Designing a minibinder against a Fusobacteriaceae 3'-5' exonuclease

The target is a 3'-5' exonuclease from Fusobacteriaceae, a member of a broad class of enzymes that remove nucleotides from the 3' end of nucleic acid strands. The sequence used here may be one domain of the full protein.

Target sequence: MKLLFIDTETGGTNEKENSLLSIALICWENKKNLDKAEFFVKEEEYNVTEIAMKINQLDLEIIKKIGLEKQEVVKKINEFIKKNFTNEKAILCGHNVNFDIKFLKELYSEVGKDYEEFISYRSLDTASIFRFFSIAGKFNGKEINSLDDAIKYFNLSFDNRHTAMGDIEKTVEVFNKLIDSSK

The binder sits against a helix of the target that runs through Asn56, Leu60, Glu61, Ile62, Ile63, Lys65 and Ile66, together with the loop residues Gln57, Leu58 and Asp59 and the strand residues Glu38 and Phe40. The surface is mixed: greasy isoleucines and a phenylalanine lie beside two acids, Asp59 and Glu61, and one prominent base, Lys65.

The binder is a 64-residue minibinder, and this is the first parent.

Starting binder sequence: QERKLTSEEIIRRADEFFAAHGRSDEFVRKFLFDNYDKLPVDGGKGVSATELAALMRRYLAANQ

Computed backbone of the complex, before any changes:
Amino acid sequence: MKLLFIDTETGGTNEKENSLLSIALICWENKKNLDKAEFFVKEEEYNVTEIAMKINQLDLEIIKKIGLEKQEVVKKINEFIKKNFTNEKAILCGHNVNFDIKFLKELYSEVGKDYEEFISYRSLDTASIFRFFSIAGKFNGKEINSLDDAIKYFNLSFDNRHTAMGDIEKTVEVFNKLIDSSK
Amino acid sequence: QERKLTSEEIIRRADEFFAAHGRSDEFVRKFLFDNYDKLPVDGGKGVSATELAALMRRYLAANQ
């Protein structure tokens, strides 16, 4: 089963007000990262909160310089999906992935493109999988509620946390560990 | 110990350096993108003028 892992960095929690700042994608199959892409999003004026910017640590001046126009971002996402998900819609996967889906849908709506042309309405939330494994007793009585909890449990590095590509790579590492643990 | 450059200084120096080597603005944006994890003052470790010059020279050589 081929999955499209996604992570975003945003200027806040409201997809209708706060700016989408970066998007990271990994095409994943059989515990292998087959392809990767990362995009920064250009805005005329960024709508961000101080808390979000402290967490994501992104530099808005550099992002404005290297960011792509929203129409070009959507075009490149669709090209990435067409390249890697031949004749099938991509199933999004990620930690609390509905958050990322809300921002992505808003992006597609803003440029007048159909989100469901290349992306499945089905998704896979790794946070729900963590909770299922915790209930099933797979973590020796420990409660795994966050990506950070899972990173600690599996003794993974915290390097590059809170960048979109760093977070998505850690999500994939944890997901692969969960697959191994289910066997 | 050299001070770390601001984001404005990084952008300006990259524009000047790559323009002097006949490279487009698109090439500059690609350089900044490919090295983003090293450059930002607020989100990264930052770079000095010496470090940035080394990154730019290495990038130019690798992308001939």

Its helix 1 places Ser7 at target Asp59 and Ile62, Ile11 on Ile62 and Lys65, and Asp15 in a salt bridge with Lys65. On helix 2, Asp25 makes a second salt bridge with Lys65, and Arg29 and Leu32 lie against the same lysine, Leu32 also touching Ile66. Phe33 covers Glu38, Phe40 and Ile66. Tyr36 reaches Phe40, Leu58, Ile62 and Ile63 and hydrogen-bonds to the backbone of Asp59. In the loop that follows, Pro40 rests on Asp59. All of the structures and binding effects described here come from computation; none has been measured.

The first candidate carries Ile11→Gln, in the middle of helix 1. It ranks lower than the parent, which is kept. In the parent, Ile11 lies against target Ile62 and the aliphatic part of the Lys65 region. The model finds no reliable placement for the glutamine version, so its new contacts are unknown. A likely reason is that a polar amide is a poor substitute for a greasy side chain facing an isoleucine.

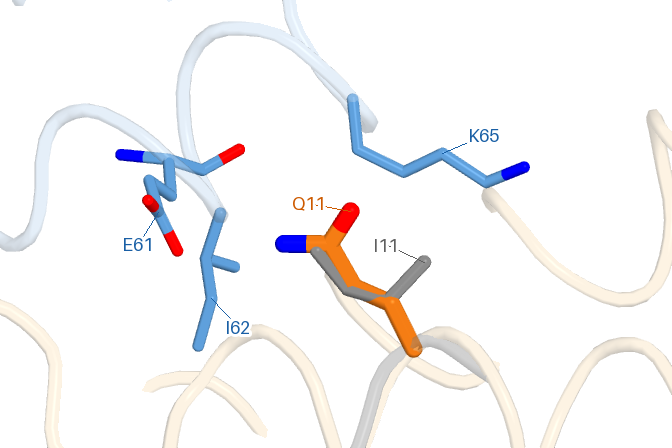
Close-up of Ile11→Gln laid onto the earlier design's pose, with the old side chain gray, the new one orange and target residues Glu61, Ile62 and Lys65 blue. Only one of the repeated predictions is pictured each time, with dashes for its possible hydrogen bonds; a bond that most other predictions lack is treated as absent in the text.

Next comes Leu32→Tyr, on helix 2. Its predicted affinity is lower, and the parent stays. Leu32 sits on target Lys65 and Ile66, a compact greasy contact. With tyrosine the docking is no longer predicted with any certainty. The larger, partly polar side chain may simply not suit a space that leucine fills.

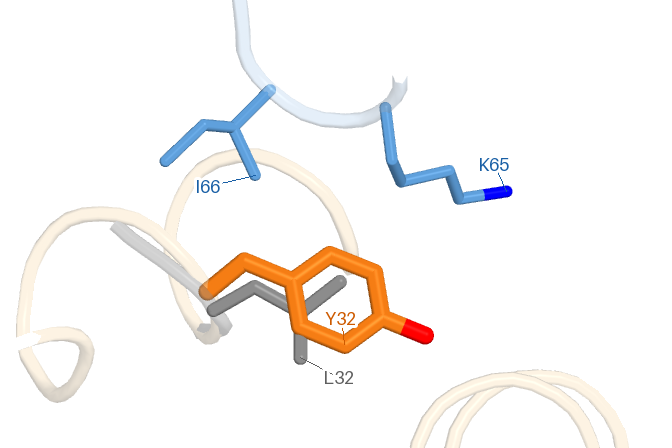
Close-up of Leu32→Tyr laid onto the earlier design's pose, with target residues Lys65 and Ile66.

The mutation Asp42→Thr falls in the loop after helix 2. Its predicted effect is strongly positive, and this candidate becomes the parent. Asp42 has only a marginal contact with target Gln57, whereas Thr42 lies against that residue and its side chain hydrogen-bonds to the Gln57 backbone. Removing a negative charge near the target's Asp59 may also help.

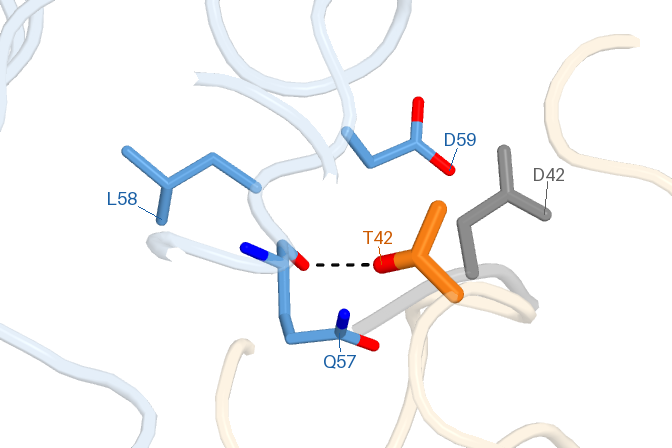
Close-up of Asp42→Thr, with target residues Gln57, Leu58 and Asp59.

Ser7→Gln, near the start of helix 1, is tried on the Thr42 parent. It ranks far lower and is not carried forward. Ser7 hydrogen-bonds to target Asp59 and touches Glu61 and Ile62. No dependable pose emerges for Gln7, so the contacts cannot say what goes wrong; the longer side chain may be hard to fit in this version of the binder.

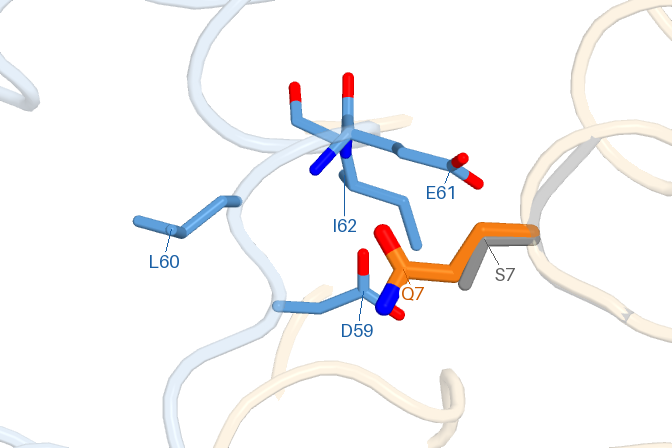
Close-up of Ser7→Gln laid onto the earlier design's pose, with target residues Asp59, Leu60, Glu61 and Ile62.

Phe33→Tyr, on helix 2, adds a single hydroxyl group to the ring. Predicted affinity drops sharply, and the parent is unchanged. Phe33 covers target Glu38, Phe40 and Ile66, and the tyrosine version has no binding mode the model is sure of. The inference is that the added polar group is unwelcome where the ring meets a phenylalanine and an isoleucine.

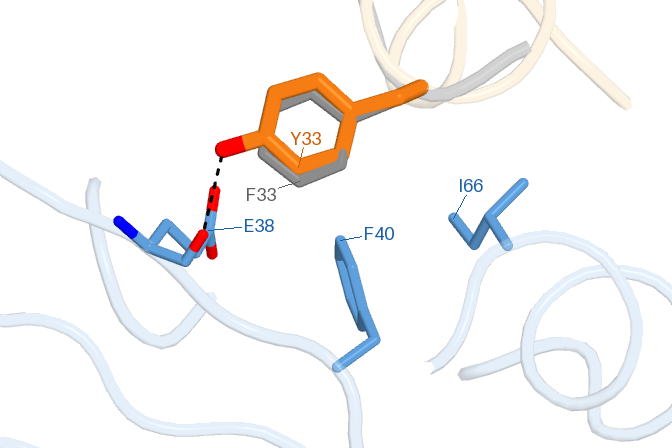
Close-up of Phe33→Tyr, with target residues Glu38, Phe40 and Ile66.

One turn further along helix 2, Tyr36→Leu removes both an aromatic ring and a hydroxyl. The predicted effect is strongly negative, so Tyr36 stays. It touches target Phe40, Leu58, Ile62 and Ile63 and hydrogen-bonds to the backbone of Asp59. Leucine can offer greasy contact but no side-chain hydrogen bond, which probably contributes to the loss of a credible pose.

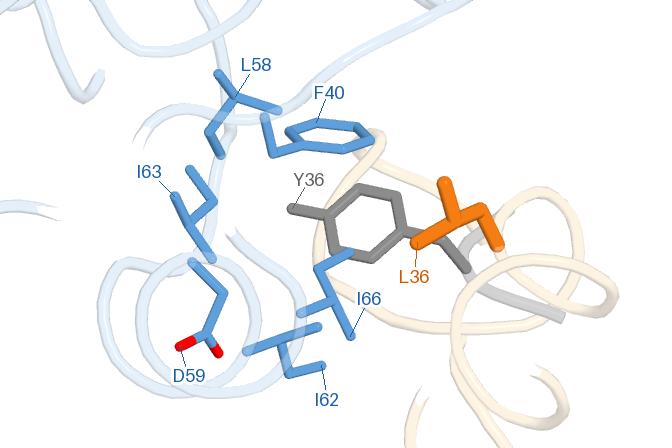
Close-up of Tyr36→Leu, with target residues Phe40, Leu58, Asp59, Ile62, Ile63 and Ile66.

Pro40→Arg changes the loop just after helix 2. This candidate ranks far higher and is the new parent. Pro40 only rests on target Asp59; Arg40 keeps that contact and adds a side-chain hydrogen bond to the backbone of Gln57. Alongside it, the backbone of binder Val41 now hydrogen-bonds to Asp59, while Ile11 gives up a contact with Glu61. A positive charge beside the acidic Asp59 is a plausible source of the gain.

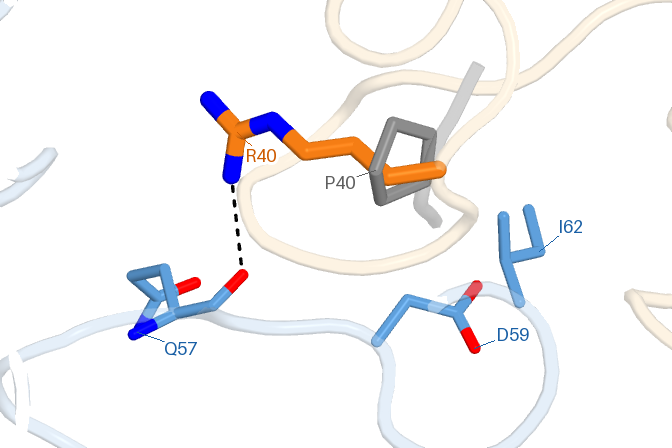
Close-up of Pro40→Arg, with target residues Gln57, Asp59 and Ile62.

With Arg40 in place, position 7 is changed again, this time by Ser7→Tyr. The candidate ranks far lower, and serine is retained. The parent's Ser7 hydrogen-bonds to target Asp59 and touches Glu61. For Tyr7 the prediction yields no trustworthy arrangement. A bulky aromatic ring is probably too large for a place where a very small side chain sits close to the target.

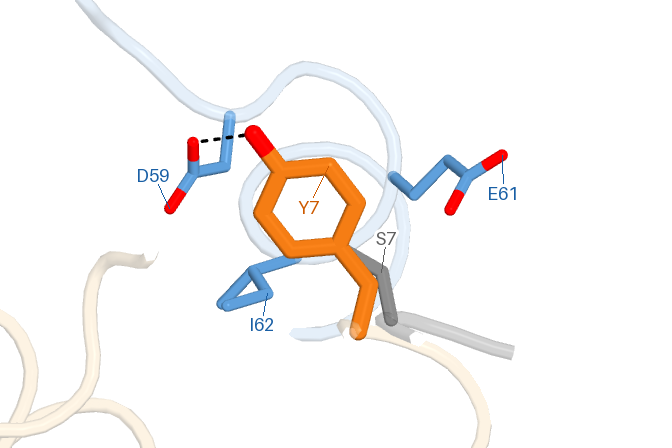
Close-up of Ser7→Tyr, with target residues Asp59, Glu61 and Ile62.

Glu8→Met, the neighboring position on helix 1, replaces an acid with a neutral, greasy side chain. Predicted affinity is lower, and the parent remains. Glu8 lies near target Glu61, a repulsive pairing that Met8 replaces with direct contact. In the loop, however, Arg40 leaves Asp59, and Thr42 and Gly43 lose their hydrogen bonds to Gln57; Thr42 gains contact with Leu58 and a backbone hydrogen bond to Asp59 instead. The loop losses may outweigh the local relief.

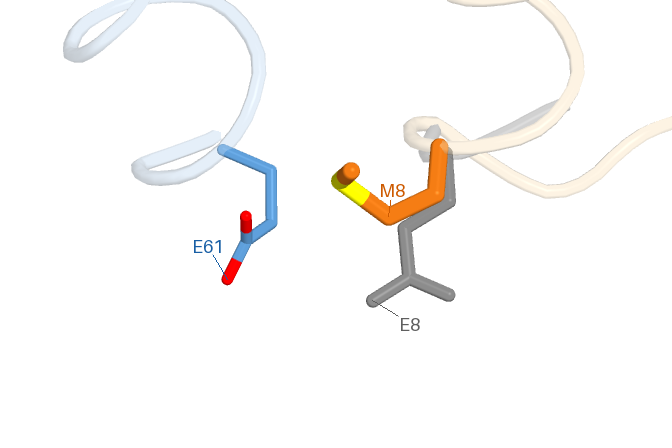
Close-up of Glu8→Met, with target residue Glu61.

Ser7→Arg puts a long, positively charged side chain at position 7. Its predicted effect is strongly negative, and Ser7 stays. On charge alone the swap looks reasonable, since Ser7 hydrogen-bonds to target Asp59 and touches Glu61, both acids. Yet the model cannot place this candidate confidently, and the contacts offer no explanation. Opposite charge is evidently not enough here.

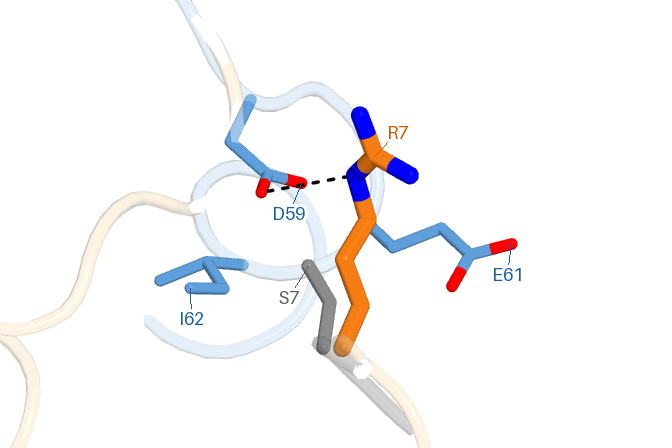
Close-up of Ser7→Arg, with target residues Asp59, Glu61 and Ile62.

Glu8→Ser trades the acid for a small polar side chain. The candidate ranks level with the parent, which is not replaced. The like-charged pairing with target Glu61 gives way to a hydrogen bond from binder Ser8 to that same residue. This looks like an improvement on paper, but the prediction registers no real benefit, perhaps because the contact is a minor one.

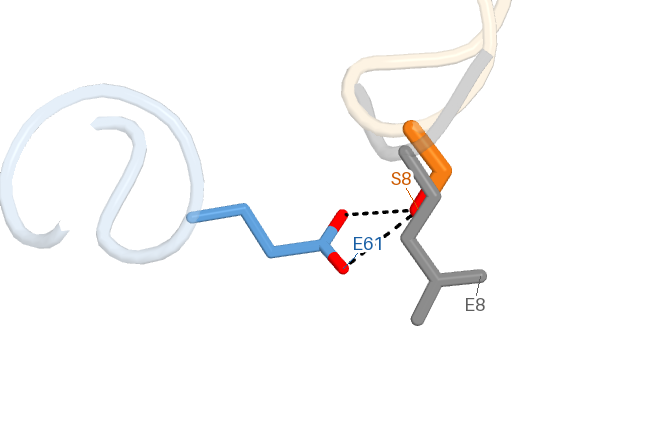
Close-up of Glu8→Ser, with target residue Glu61.

Leu39→Met, at the end of helix 2, exchanges one greasy side chain for another. It ranks lower, and the parent is kept. Both leucine and methionine have only a slight contact with target Ile62. The one recorded difference is elsewhere: binder Arg40 no longer lies against Asp59. That may matter, but the contacts do not fully account for the result.

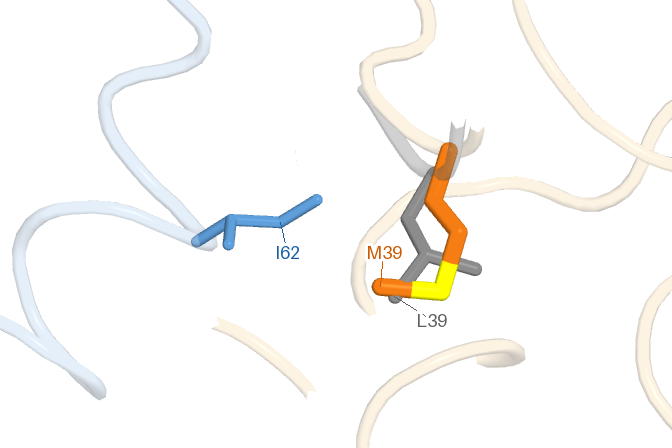
Close-up of Leu39→Met, with target residue Ile62.

Glu8→Lys reverses the charge at position 8. Predicted affinity is essentially unchanged, so the parent stands. Lys8 lies against target Glu61, where Glu8 had been a like-charged neighbor, but the model shows no salt bridge between them. The charge reversal therefore seems to bring little at this spot.

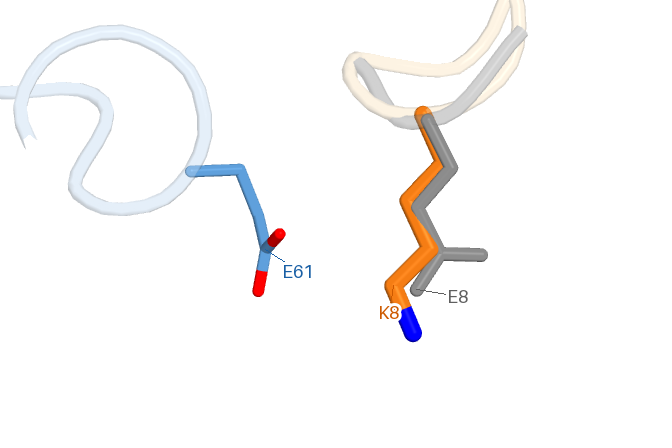
Close-up of Glu8→Lys, with target residue Glu61.

Ser7→Gln returns, now on a parent that has Arg40 as well as Thr42. Here it ranks higher, and it becomes the parent. Where Ser7 hydrogen-bonds to target Asp59 and touches Glu61, Gln7 touches Asp59, Glu61 and Ile62, and its side chain hydrogen-bonds to the backbone of Leu60, Glu61 and Ile62. Binder Ile11 regains Glu61 and Tyr36 adds a hydrogen bond to Asp59. Arg40 shifts from Gln57 and Asp59 to Thr163, and Thr42 loses its side-chain bond to the Gln57 backbone. The polar reach of glutamine probably pays for these losses. The same mutation fared badly before Arg40 was present, so its value appears to depend on context.

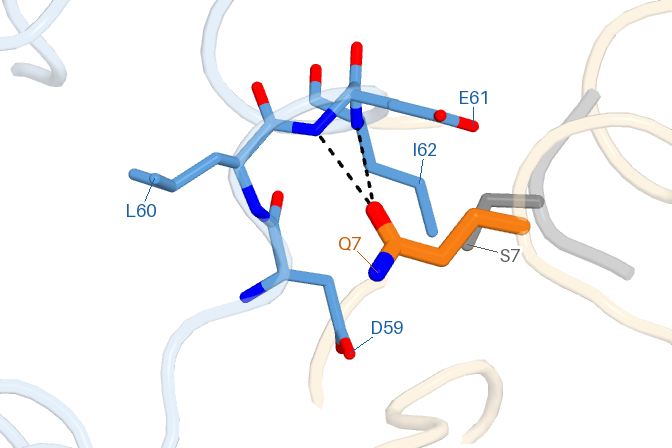
Close-up of Ser7→Gln, with target residues Asp59, Leu60, Glu61 and Ile62.

Gln7→Trp tests a large aromatic side chain in the same place. Predicted affinity falls steeply, and Gln7 is retained. Trp7 still touches target Asp59 and Ile62, but the hydrogen bonds to the backbone of Leu60, Glu61 and Ile62 are gone. Binder Tyr36 also loses its hydrogen bonds to Asp59, and Phe33 its contact with Ile66, while Leu32 gains Ile62. Tryptophan's bulk and limited hydrogen-bonding ability are the likely problem.

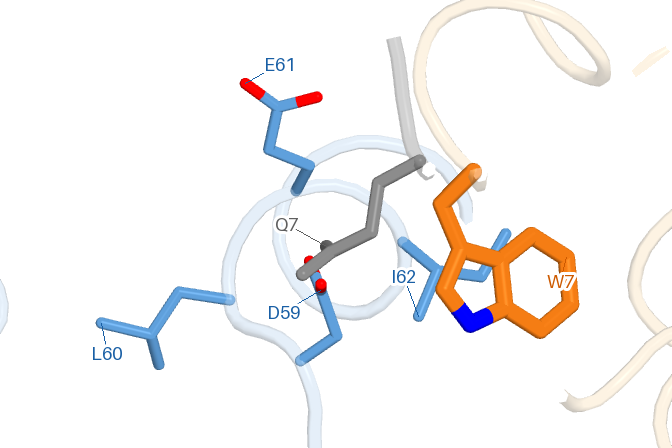
Close-up of Gln7→Trp, with target residues Asp59, Leu60, Glu61 and Ile62.

Gln7→Asn keeps the amide but shortens the side chain by one carbon. The candidate ranks far lower, and the parent stays. Asn7 touches the same target residues and hydrogen-bonds to Asp59, but not to the backbone of Leu60, Glu61 or Ile62. Binder Asp25 loses its salt bridge with Lys65, and Arg40 moves from Thr163 back to the Gln57 backbone. The shorter reach seems the simplest explanation.

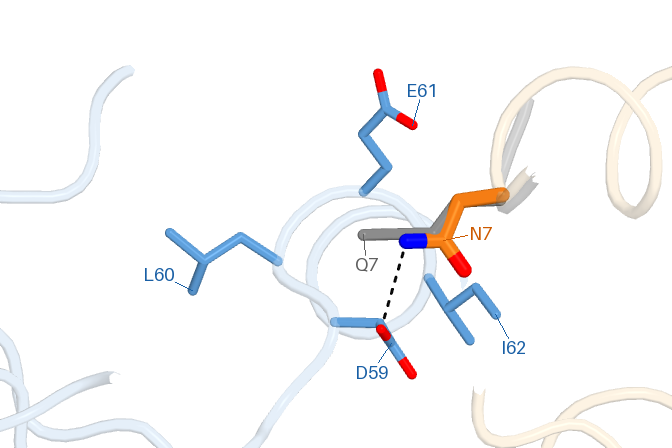
Close-up of Gln7→Asn, with target residues Asp59, Leu60, Glu61 and Ile62.

Thr42→Asp restores the original loop residue in the current parent. Its predicted effect is strongly negative, and threonine is kept. Thr42 touches target Gln57 and hydrogen-bonds to Asp59 through both side chain and backbone. Asp42 keeps only the backbone bond and sets a second negative charge near Asp59; binder Phe33 also loses Ile66. Repulsion between the two acids is a reasonable inference.

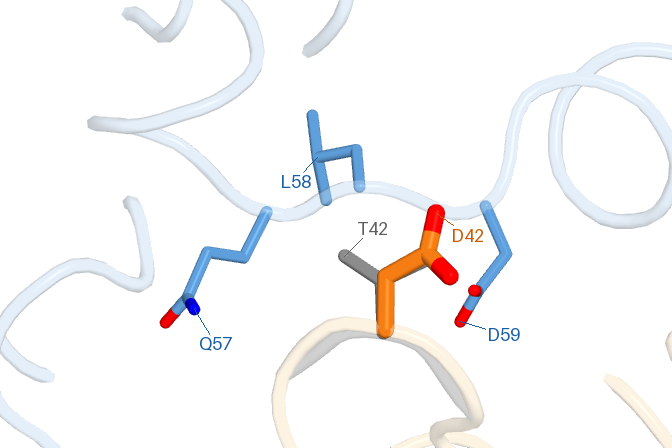
Close-up of Thr42→Asp, with target residues Gln57, Leu58 and Asp59.

The best design is therefore the parent carrying Ser7→Gln/Pro40→Arg/Asp42→Thr, which is predicted to bind far better than the starting binder.

Final binder sequence: QERKLTQEEIIRRADEFFAAHGRSDEFVRKFLFDNYDKLRVTGGKGVSATELAALMRRYLAANQ

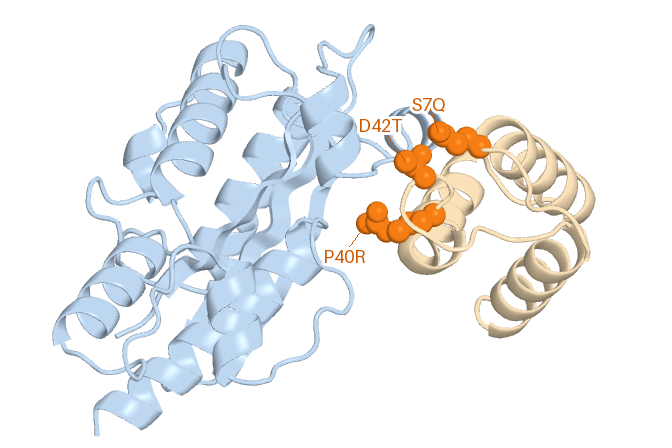
The whole final complex, with the target pale blue, the binder pale orange and the side chains that differ from the start shown as orange spheres.

What this target wants, as far as the predictions go, is a greasy core with well-matched polar contacts around it. On helix 2, they favor leucine at 32 against target Lys65 and Ile66, phenylalanine at 33 against Phe40 and Ile66, and tyrosine at 36, which combines ring contact with hydrogen bonding to Asp59. On helix 1, isoleucine at 11 is preferred to glutamine. Asp15 and Asp25 pair with target Lys65 in the model and look worth keeping, though neither is varied here. Leucine at 39 ranks above methionine for reasons that remain unclear.

The loop near Asp59 favors a positive charge or a neutral polar group over another acid: arginine ranks above proline at 40, and threonine above aspartate at 42 in both directions of the swap. Position 7 is the most demanding. Glutamine is favored once Arg40 and Thr42 are both present, but not with Thr42 alone; tyrosine, arginine, tryptophan and asparagine all rank far below their parents. Position 8 is more forgiving, with glutamate, serine and lysine about level and methionine lower, so relieving its like-charge pairing with Glu61 is not a dependable route to improvement. The predictions advise against adding polarity to the greasy contacts, bulk at position 7 or negative charge beside Asp59, and they favor retesting a mutation when its surroundings change.